Side-chain changes in a minibinder against a bacterial HxlR-type helix-turn-helix protein

The target, a bacterial HTH hxlR-type domain-containing protein: MEKDLYGICPYVTAQKLLTGKWTLLIMYQLSLKKMRFNELQRALPSLTQATLTKQLRMMSDNGLIIRTVYDQIPPKVEYSLSELGERFQPVLNAIQEWGTEYIDFLKGKSS

The starting binder, 68 residues long: SKKLAKKITKKVWKEGEEADYPIDPDDIDEPYVYVAFYAKQYGGDEELIEETLKELKKFAKEWLKEKE

Predicted starting complex, target first:
Amino acid sequence: MEKDLYGICPYVTAQKLLTGKWTLLIMYQLSLKKMRFNELQRALPSLTQATLTKQLRMMSDNGLIIRTVYDQIPPKVEYSLSELGERFQPVLNAIQEWGTEYIDFLKGKSS
Amino acid sequence: SKKLAKKITKKVWKEGEEADYPIDPDDIDEPYVYVAFYAKQYGGDEELIEETLKELKKFAKEWLKEKE
């Protein structure tokens, strides 16, 4: 067996896609509306501009988001979910539901 | 000139940041019209535009290497 199952095993493929620390949070924010760079940074205030730039590039390269550039001086840029990114919504919802249950588990554990 | 290209690069970066334009260093053609706008103010031609785009790409890549 090949040690790298990326593009072969759905779990390995999805796991690699989601390894970015901020991927789920950015996906969630863009599921609400199209956003500009500073809107995303304000929604995720612990995220530096350099890190956000890298995360957005990676997510665009992976086909999850679209960077739309409007021709003006200076250019206006908006980020939105791609068609593939939109299809991730049920996964995002399932993660939210399970995550909420796990947070409750953690609260019971520390009480 | 390379000196002028660096001057325009710093201006473009600062103004872009203030206007919420996050330059993508892996798409050098995206800011072409923006760079051309300022190159023309200095009487520059296509050579200045291309040199400035190269400097802008270098500047953006160095910025991305910052430590956390």

The site on the target has a helical face (Phe37, Asn38, Gln49, Ala50, Thr53, Arg57), strand residues (Arg67, Val69, Val77) and a loop carrying Asp71, Ile73, Pro74 and Pro75. Together with Arg36, these offer a mix of positive charge and nonpolar surface. All structures and binding effects below are computed, not measured in a laboratory. Each mutant is compared with the parent, meaning the best design so far.

1. V33N changes a valine in the binder's second helix that only grazes target Ile73. Should it be made, recognition of the target is predicted to improve. Asn33 hydrogen bonds to target Asp71, which probably puts an underused position to work. This mutant becomes the parent.

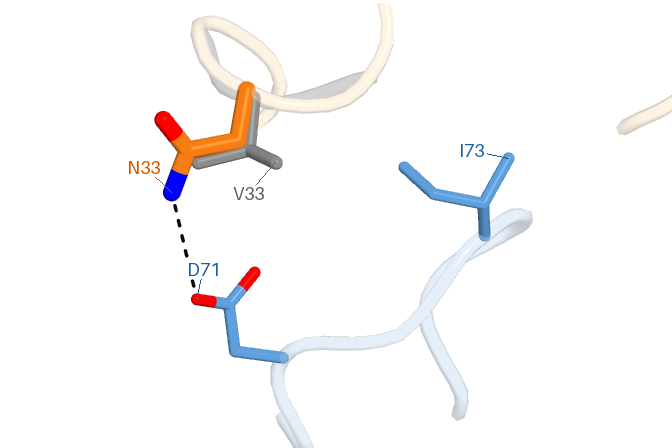
V33N beside target Asp71 and Ile73, with the old side chain gray, the new one orange and target residues blue. Each close-up shows one of several predicted models, with close polar atoms joined by dashes; the text follows the consensus of the predictions, so the two can differ.

2. D27R reverses the charge of a binder loop residue in marginal contact with target Arg57. Should it be adopted, the target is expected to be held about equally tightly. Arg27 lies against target Arg67, close to the like charges of Arg57 and Arg67, while binder Pro22 loses contacts with target Arg67, Val77 and Tyr79. Gains and costs may cancel, and the parent stays.

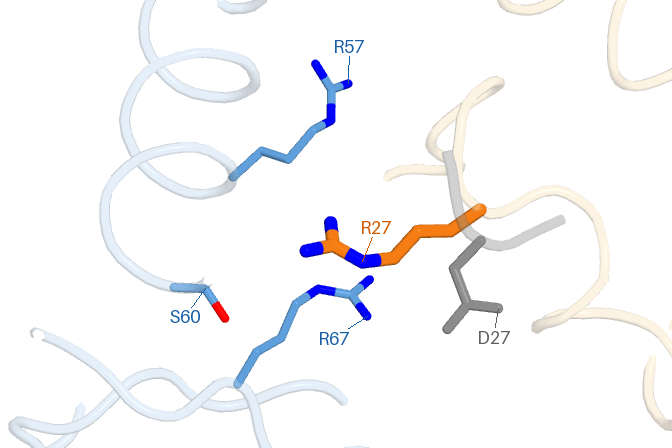
D27R with target Arg57, Ser60 and Arg67.

3. A19S+Y34L alters binder Ala19, which touches target Pro74 and makes a backbone hydrogen bond to Arg36, and binder Tyr34, which covers target Ile73, Pro74 and Pro75. The predicted binding outcome, against the parent, is a large loss. No reliable bound structure emerges. Poorer packing on that target loop is plausible, but this pair alone cannot assign the blame.

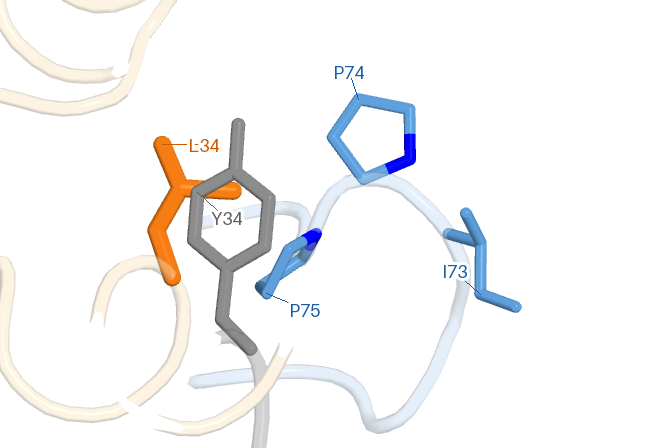
Y34L with target Ile73, Pro74 and Pro75.

4. D26E lengthens an acidic binder loop residue resting against target Arg57. The computed outcome is no real change in binding. Glu26 keeps both the charge and the contact, which is probably why little happens. The parent stays.

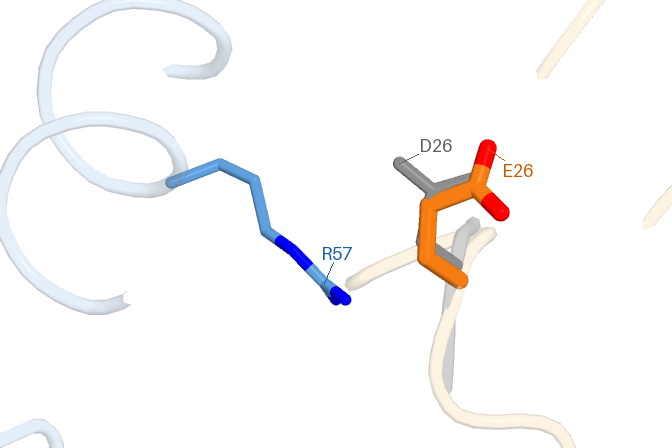
D26E beside target Arg57.

5. E15F+P22L replaces binder Glu15, a first-helix residue touching target Pro74, and Pro22 in the binder loop. The proline sits against target Phe37, Val77 and Tyr79, with a backbone hydrogen bond to Arg67. Should both be made, modelled recognition will deteriorate sharply. The binder can no longer be placed with confidence, and either mutation could be responsible.

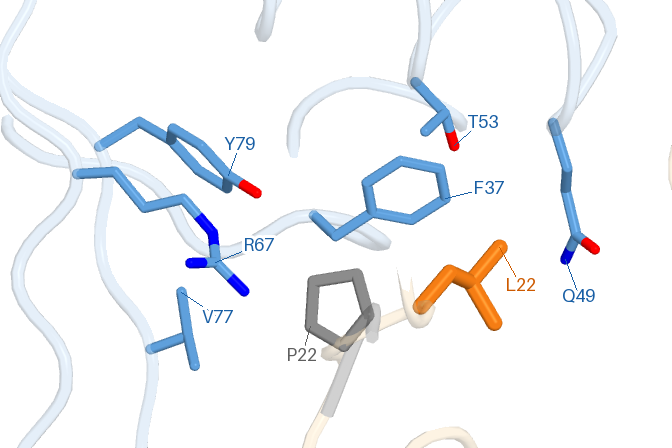
P22L among target Phe37, Arg67, Val77 and Tyr79.

6. P22W changes only that proline, in its niche by target Phe37, Val77 and Tyr79. Should it be adopted, the target is predicted to be held far more weakly. There are no trustworthy new contacts to inspect. Tryptophan may be too large for the space, and it also gives up proline's restraint on the loop backbone.

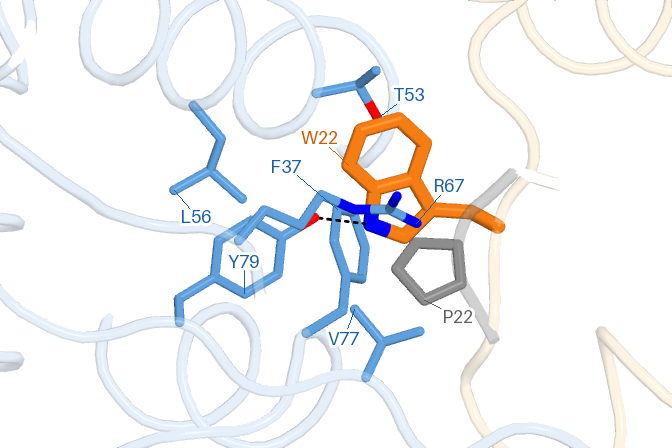
P22W among target Phe37, Thr53, Leu56, Arg67, Val77 and Tyr79.

7. I23Y+E30N alters binder Ile23, a loop residue brushing target Arg67, and binder Glu30, which forms a salt bridge to Arg67 from the second helix and touches target Val69. Relative to the parent, the computed binding outcome is a large loss. The bound arrangement is uncertain. Losing the salt bridge and crowding the loop with tyrosine are both possible causes.

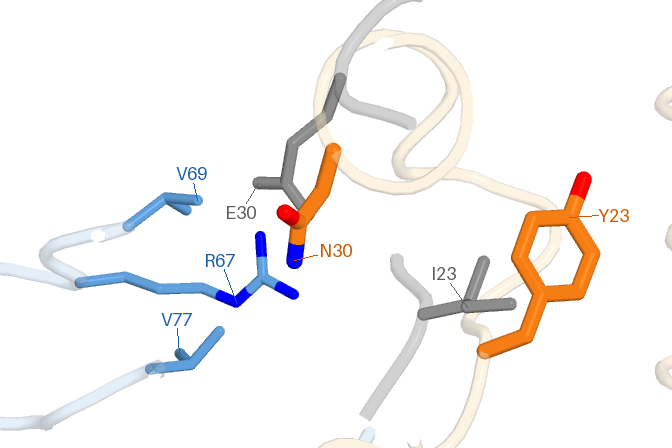
I23Y+E30N with target Arg67, Val69 and Val77.

8. D24S+D26S replaces two binder loop aspartates lying against target Arg57, with Asp24 forming a salt bridge to it. The outcome is a large predicted loss of binding. No dependable complex results. Serine is short and neutral, so the loop presumably loses its attraction to Arg57, though each mutation's share is unknown.

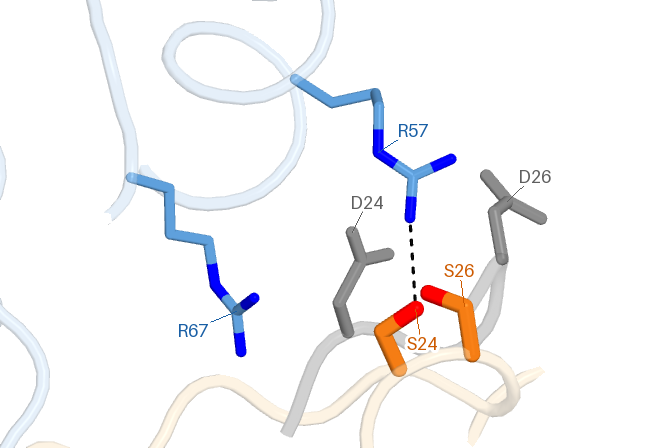
D24S+D26S with target Arg57 and Arg67.

9. Y34L, on its own, replaces the binder's second-helix tyrosine spanning target Ile73, Pro74 and Pro75. Should it be made, recognition is expected to deteriorate severely. The binder finds no convincing placement, perhaps because branched leucine fits poorly across this surface. Y34L is thus enough to account for the loss in mutant 3, leaving the effect of A19S unknown.

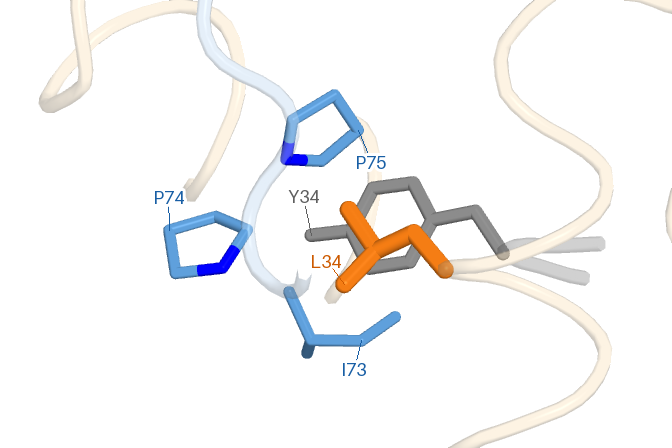
Y34L against target Ile73, Pro74 and Pro75.

10. F37W enlarges the binder's own Phe37, which leans on target Ile73 from the second helix. Should it be adopted, the modelled hold on the target will be far weaker. The complex is too uncertain to give contacts, but the larger ring may not fit beside the target loop.

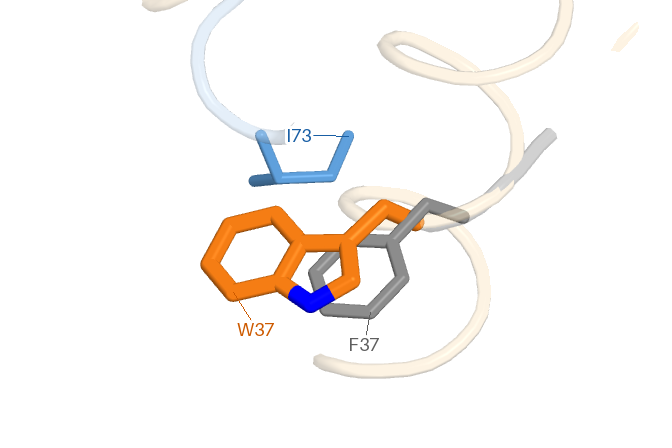
Binder F37W beside target Ile73.

11. D26E+K67N pairs the longer acid beside target Arg57 with a change to binder Lys67, which touches target Ala50 from the third helix. The predicted binding outcome, with the parent as the point of comparison, is a gain. Glu26 only skims target Arg57, Asn67 skims target Thr48 and Ala50, and binder Pro22 loses target Tyr79, so the contacts do not explain it. Since D26E alone is neutral, K67N probably contributes, by itself or through the pairing. Both are carried forward.

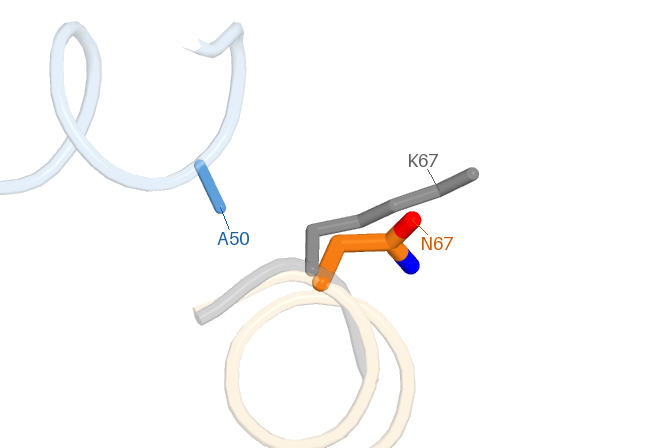
K67N beside target Ala50.

12. D27R is now made in the parent carrying Glu26 and Asn67, where Asp27 still just reaches target Arg57. The computed outcome is a gain in binding. Arg27 lies along target Arg67 despite their like charge, this time without sitting close to Arg57. Binder Asp24 picks up target Thr53 and binder Leu64 picks up target Gln49. Meanwhile Pro22 loses target Arg67 and Val77, and binder Trp63 loses target Ala50. The contrast with mutant 2 suggests that the altered background lets the binder settle differently. This mutant becomes the parent.

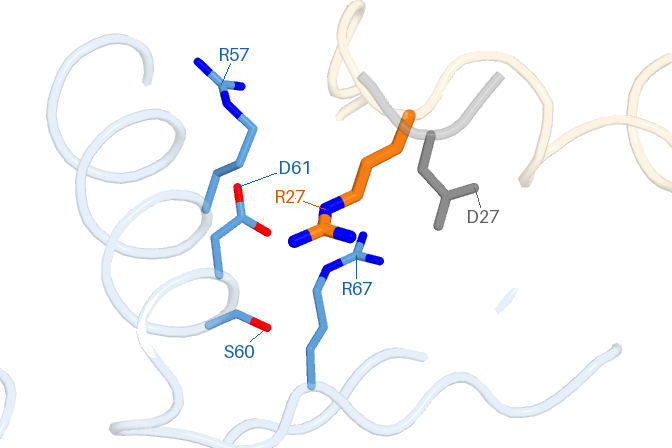
D27R with target Arg57, Ser60, Asp61 and Arg67.

13. E17D shortens a glutamate in the binder's first helix that hydrogen bonds to target Gln49. Should it be made, predicted recognition will continue essentially unaltered. Asp17 makes only glancing contact with target Asn38 and Gln49, so the hydrogen bond seems to be worth little. The parent keeps Glu17.

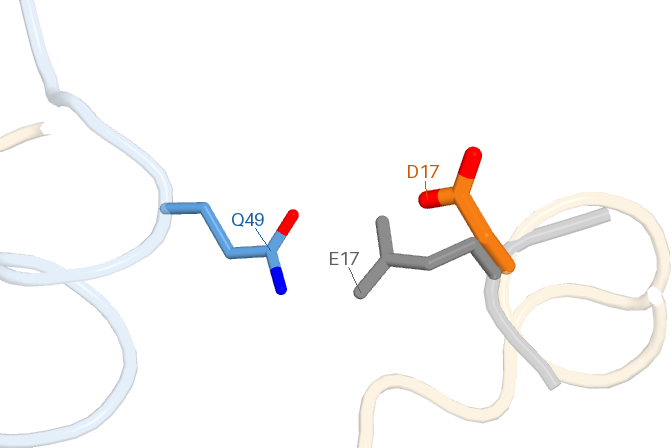
E17D beside target Gln49.

14. Y34M puts methionine in place of the binder tyrosine over target Ile73, Pro74 and Pro75. Should it be adopted, the target is expected to be held about as tightly. Met34 keeps Ile73 and Pro74. Binder Glu15, Asn33 and Leu64 lose their links to target Pro74, Asp71 and Gln49 respectively, and binder Arg27 nears target Arg57. A ring appears dispensable here: flexible, unbranched methionine may follow a surface that leucine cannot, although the two have different parents. Tyr34 stays.

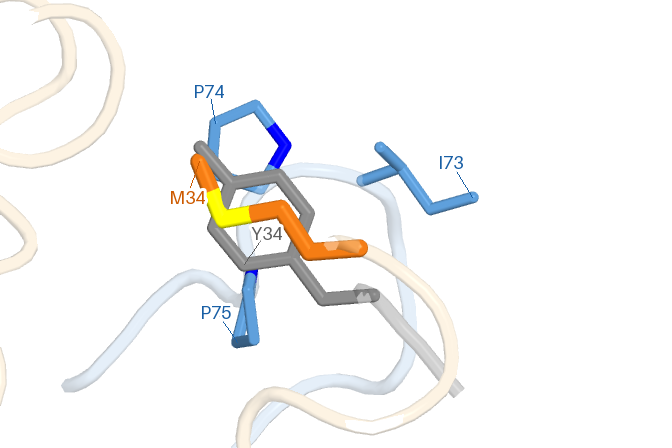
Y34M against target Ile73, Pro74 and Pro75.

15. Y21W+L64Q changes binder Tyr21, a loop residue set against target Pro75 and Val77, and binder Leu64, which meets target Gln49 and Ala50 from the third helix. Compared with the parent, the modelled binding outcome is a large loss. No credible bound structure is obtained. Extra bulk at 21, added polarity at 64 or both could be the cause.

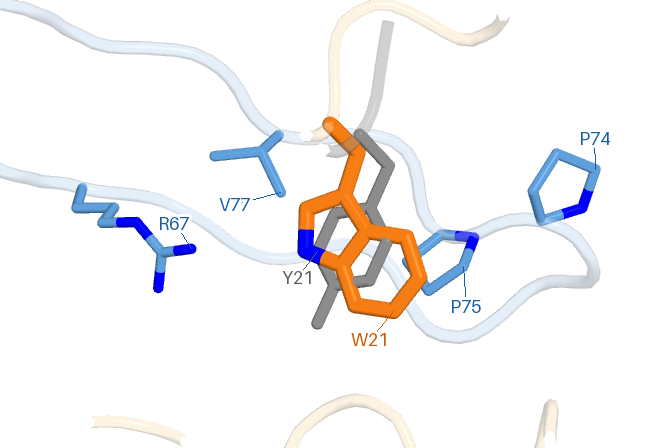
Y21W with target Arg67, Pro74, Pro75 and Val77.

16. E30Y replaces the binder glutamate that pairs with target Arg67 and touches Val69. The outcome is a large loss of predicted binding, and the binder's position becomes unclear. Both tyrosine here and asparagine in mutant 7 remove the negative charge, which points to the salt bridge, though tyrosine's bulk may also hurt.

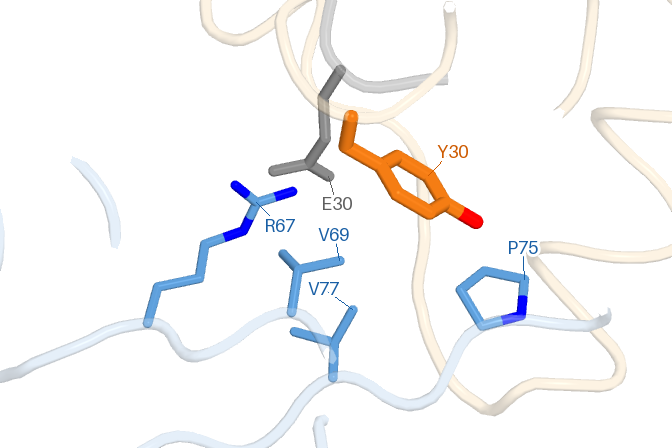
E30Y with target Arg67, Val69, Pro75 and Val77.

17. D24N swaps acid for amide at the binder residue that touches target Thr53 and forms a salt bridge to Arg57. Should it be made, computed recognition will deteriorate greatly. Asn24 only brushes those residues, the salt bridge is gone, and binder Arg27 now sits near the like charge of Arg57. Because the size hardly changes, charge is the likely reason, consistent with mutant 8.

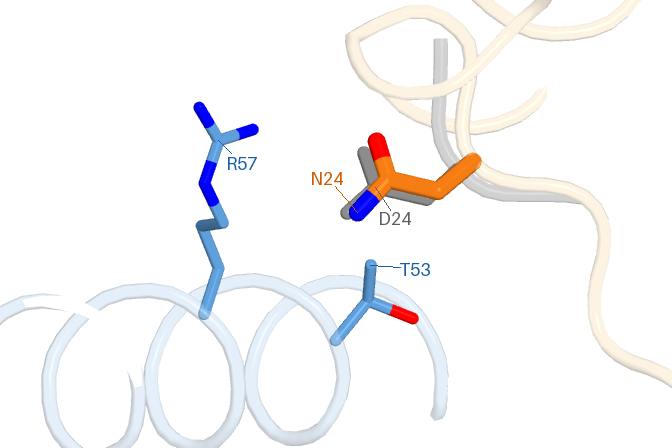
D24N with target Thr53 and Arg57.

The best design overall is mutant 12, which carries D26E+D27R+V33N+K67N and is predicted to bind far better than the start, with a confidently modelled interface.

Its sequence: SKKLAKKITKKVWKEGEEADYPIDPERIDEPYNYVAFYAKQYGGDEELIEETLKELKKFAKEWLKENE

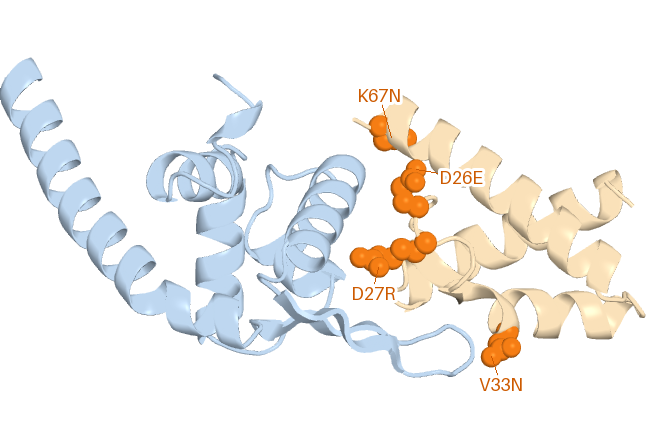
The whole final complex, with the target pale blue, the binder pale orange and side chains that differ from the start as orange spheres.

The predictions favor a binder that meets this target's arginines with well-placed acids: Asp24 for Arg57 and Glu30 for Arg67. Binder Asp20 likewise engages target Arg36 and Asn38, though no mutant tests it. They also favor closely fitted packing, with compact Pro22 against target Phe37, the binder's Phe37 on target Ile73, and tyrosine or methionine at 34 over the target's Ile73 loop. Nearby, binder position 33 benefits from a hydrogen-bonding partner for target Asp71.

Binder positions 17 and 26 tolerate either acid, while Arg27 helps only in the background with Glu26 and Asn67. The changes to avoid are removing the charge at 24 or 30, tryptophan at 22 or 37, and leucine at 34. Binder Tyr21 and Leu64 are also best left alone, although the predicted loss there comes only from changing them together.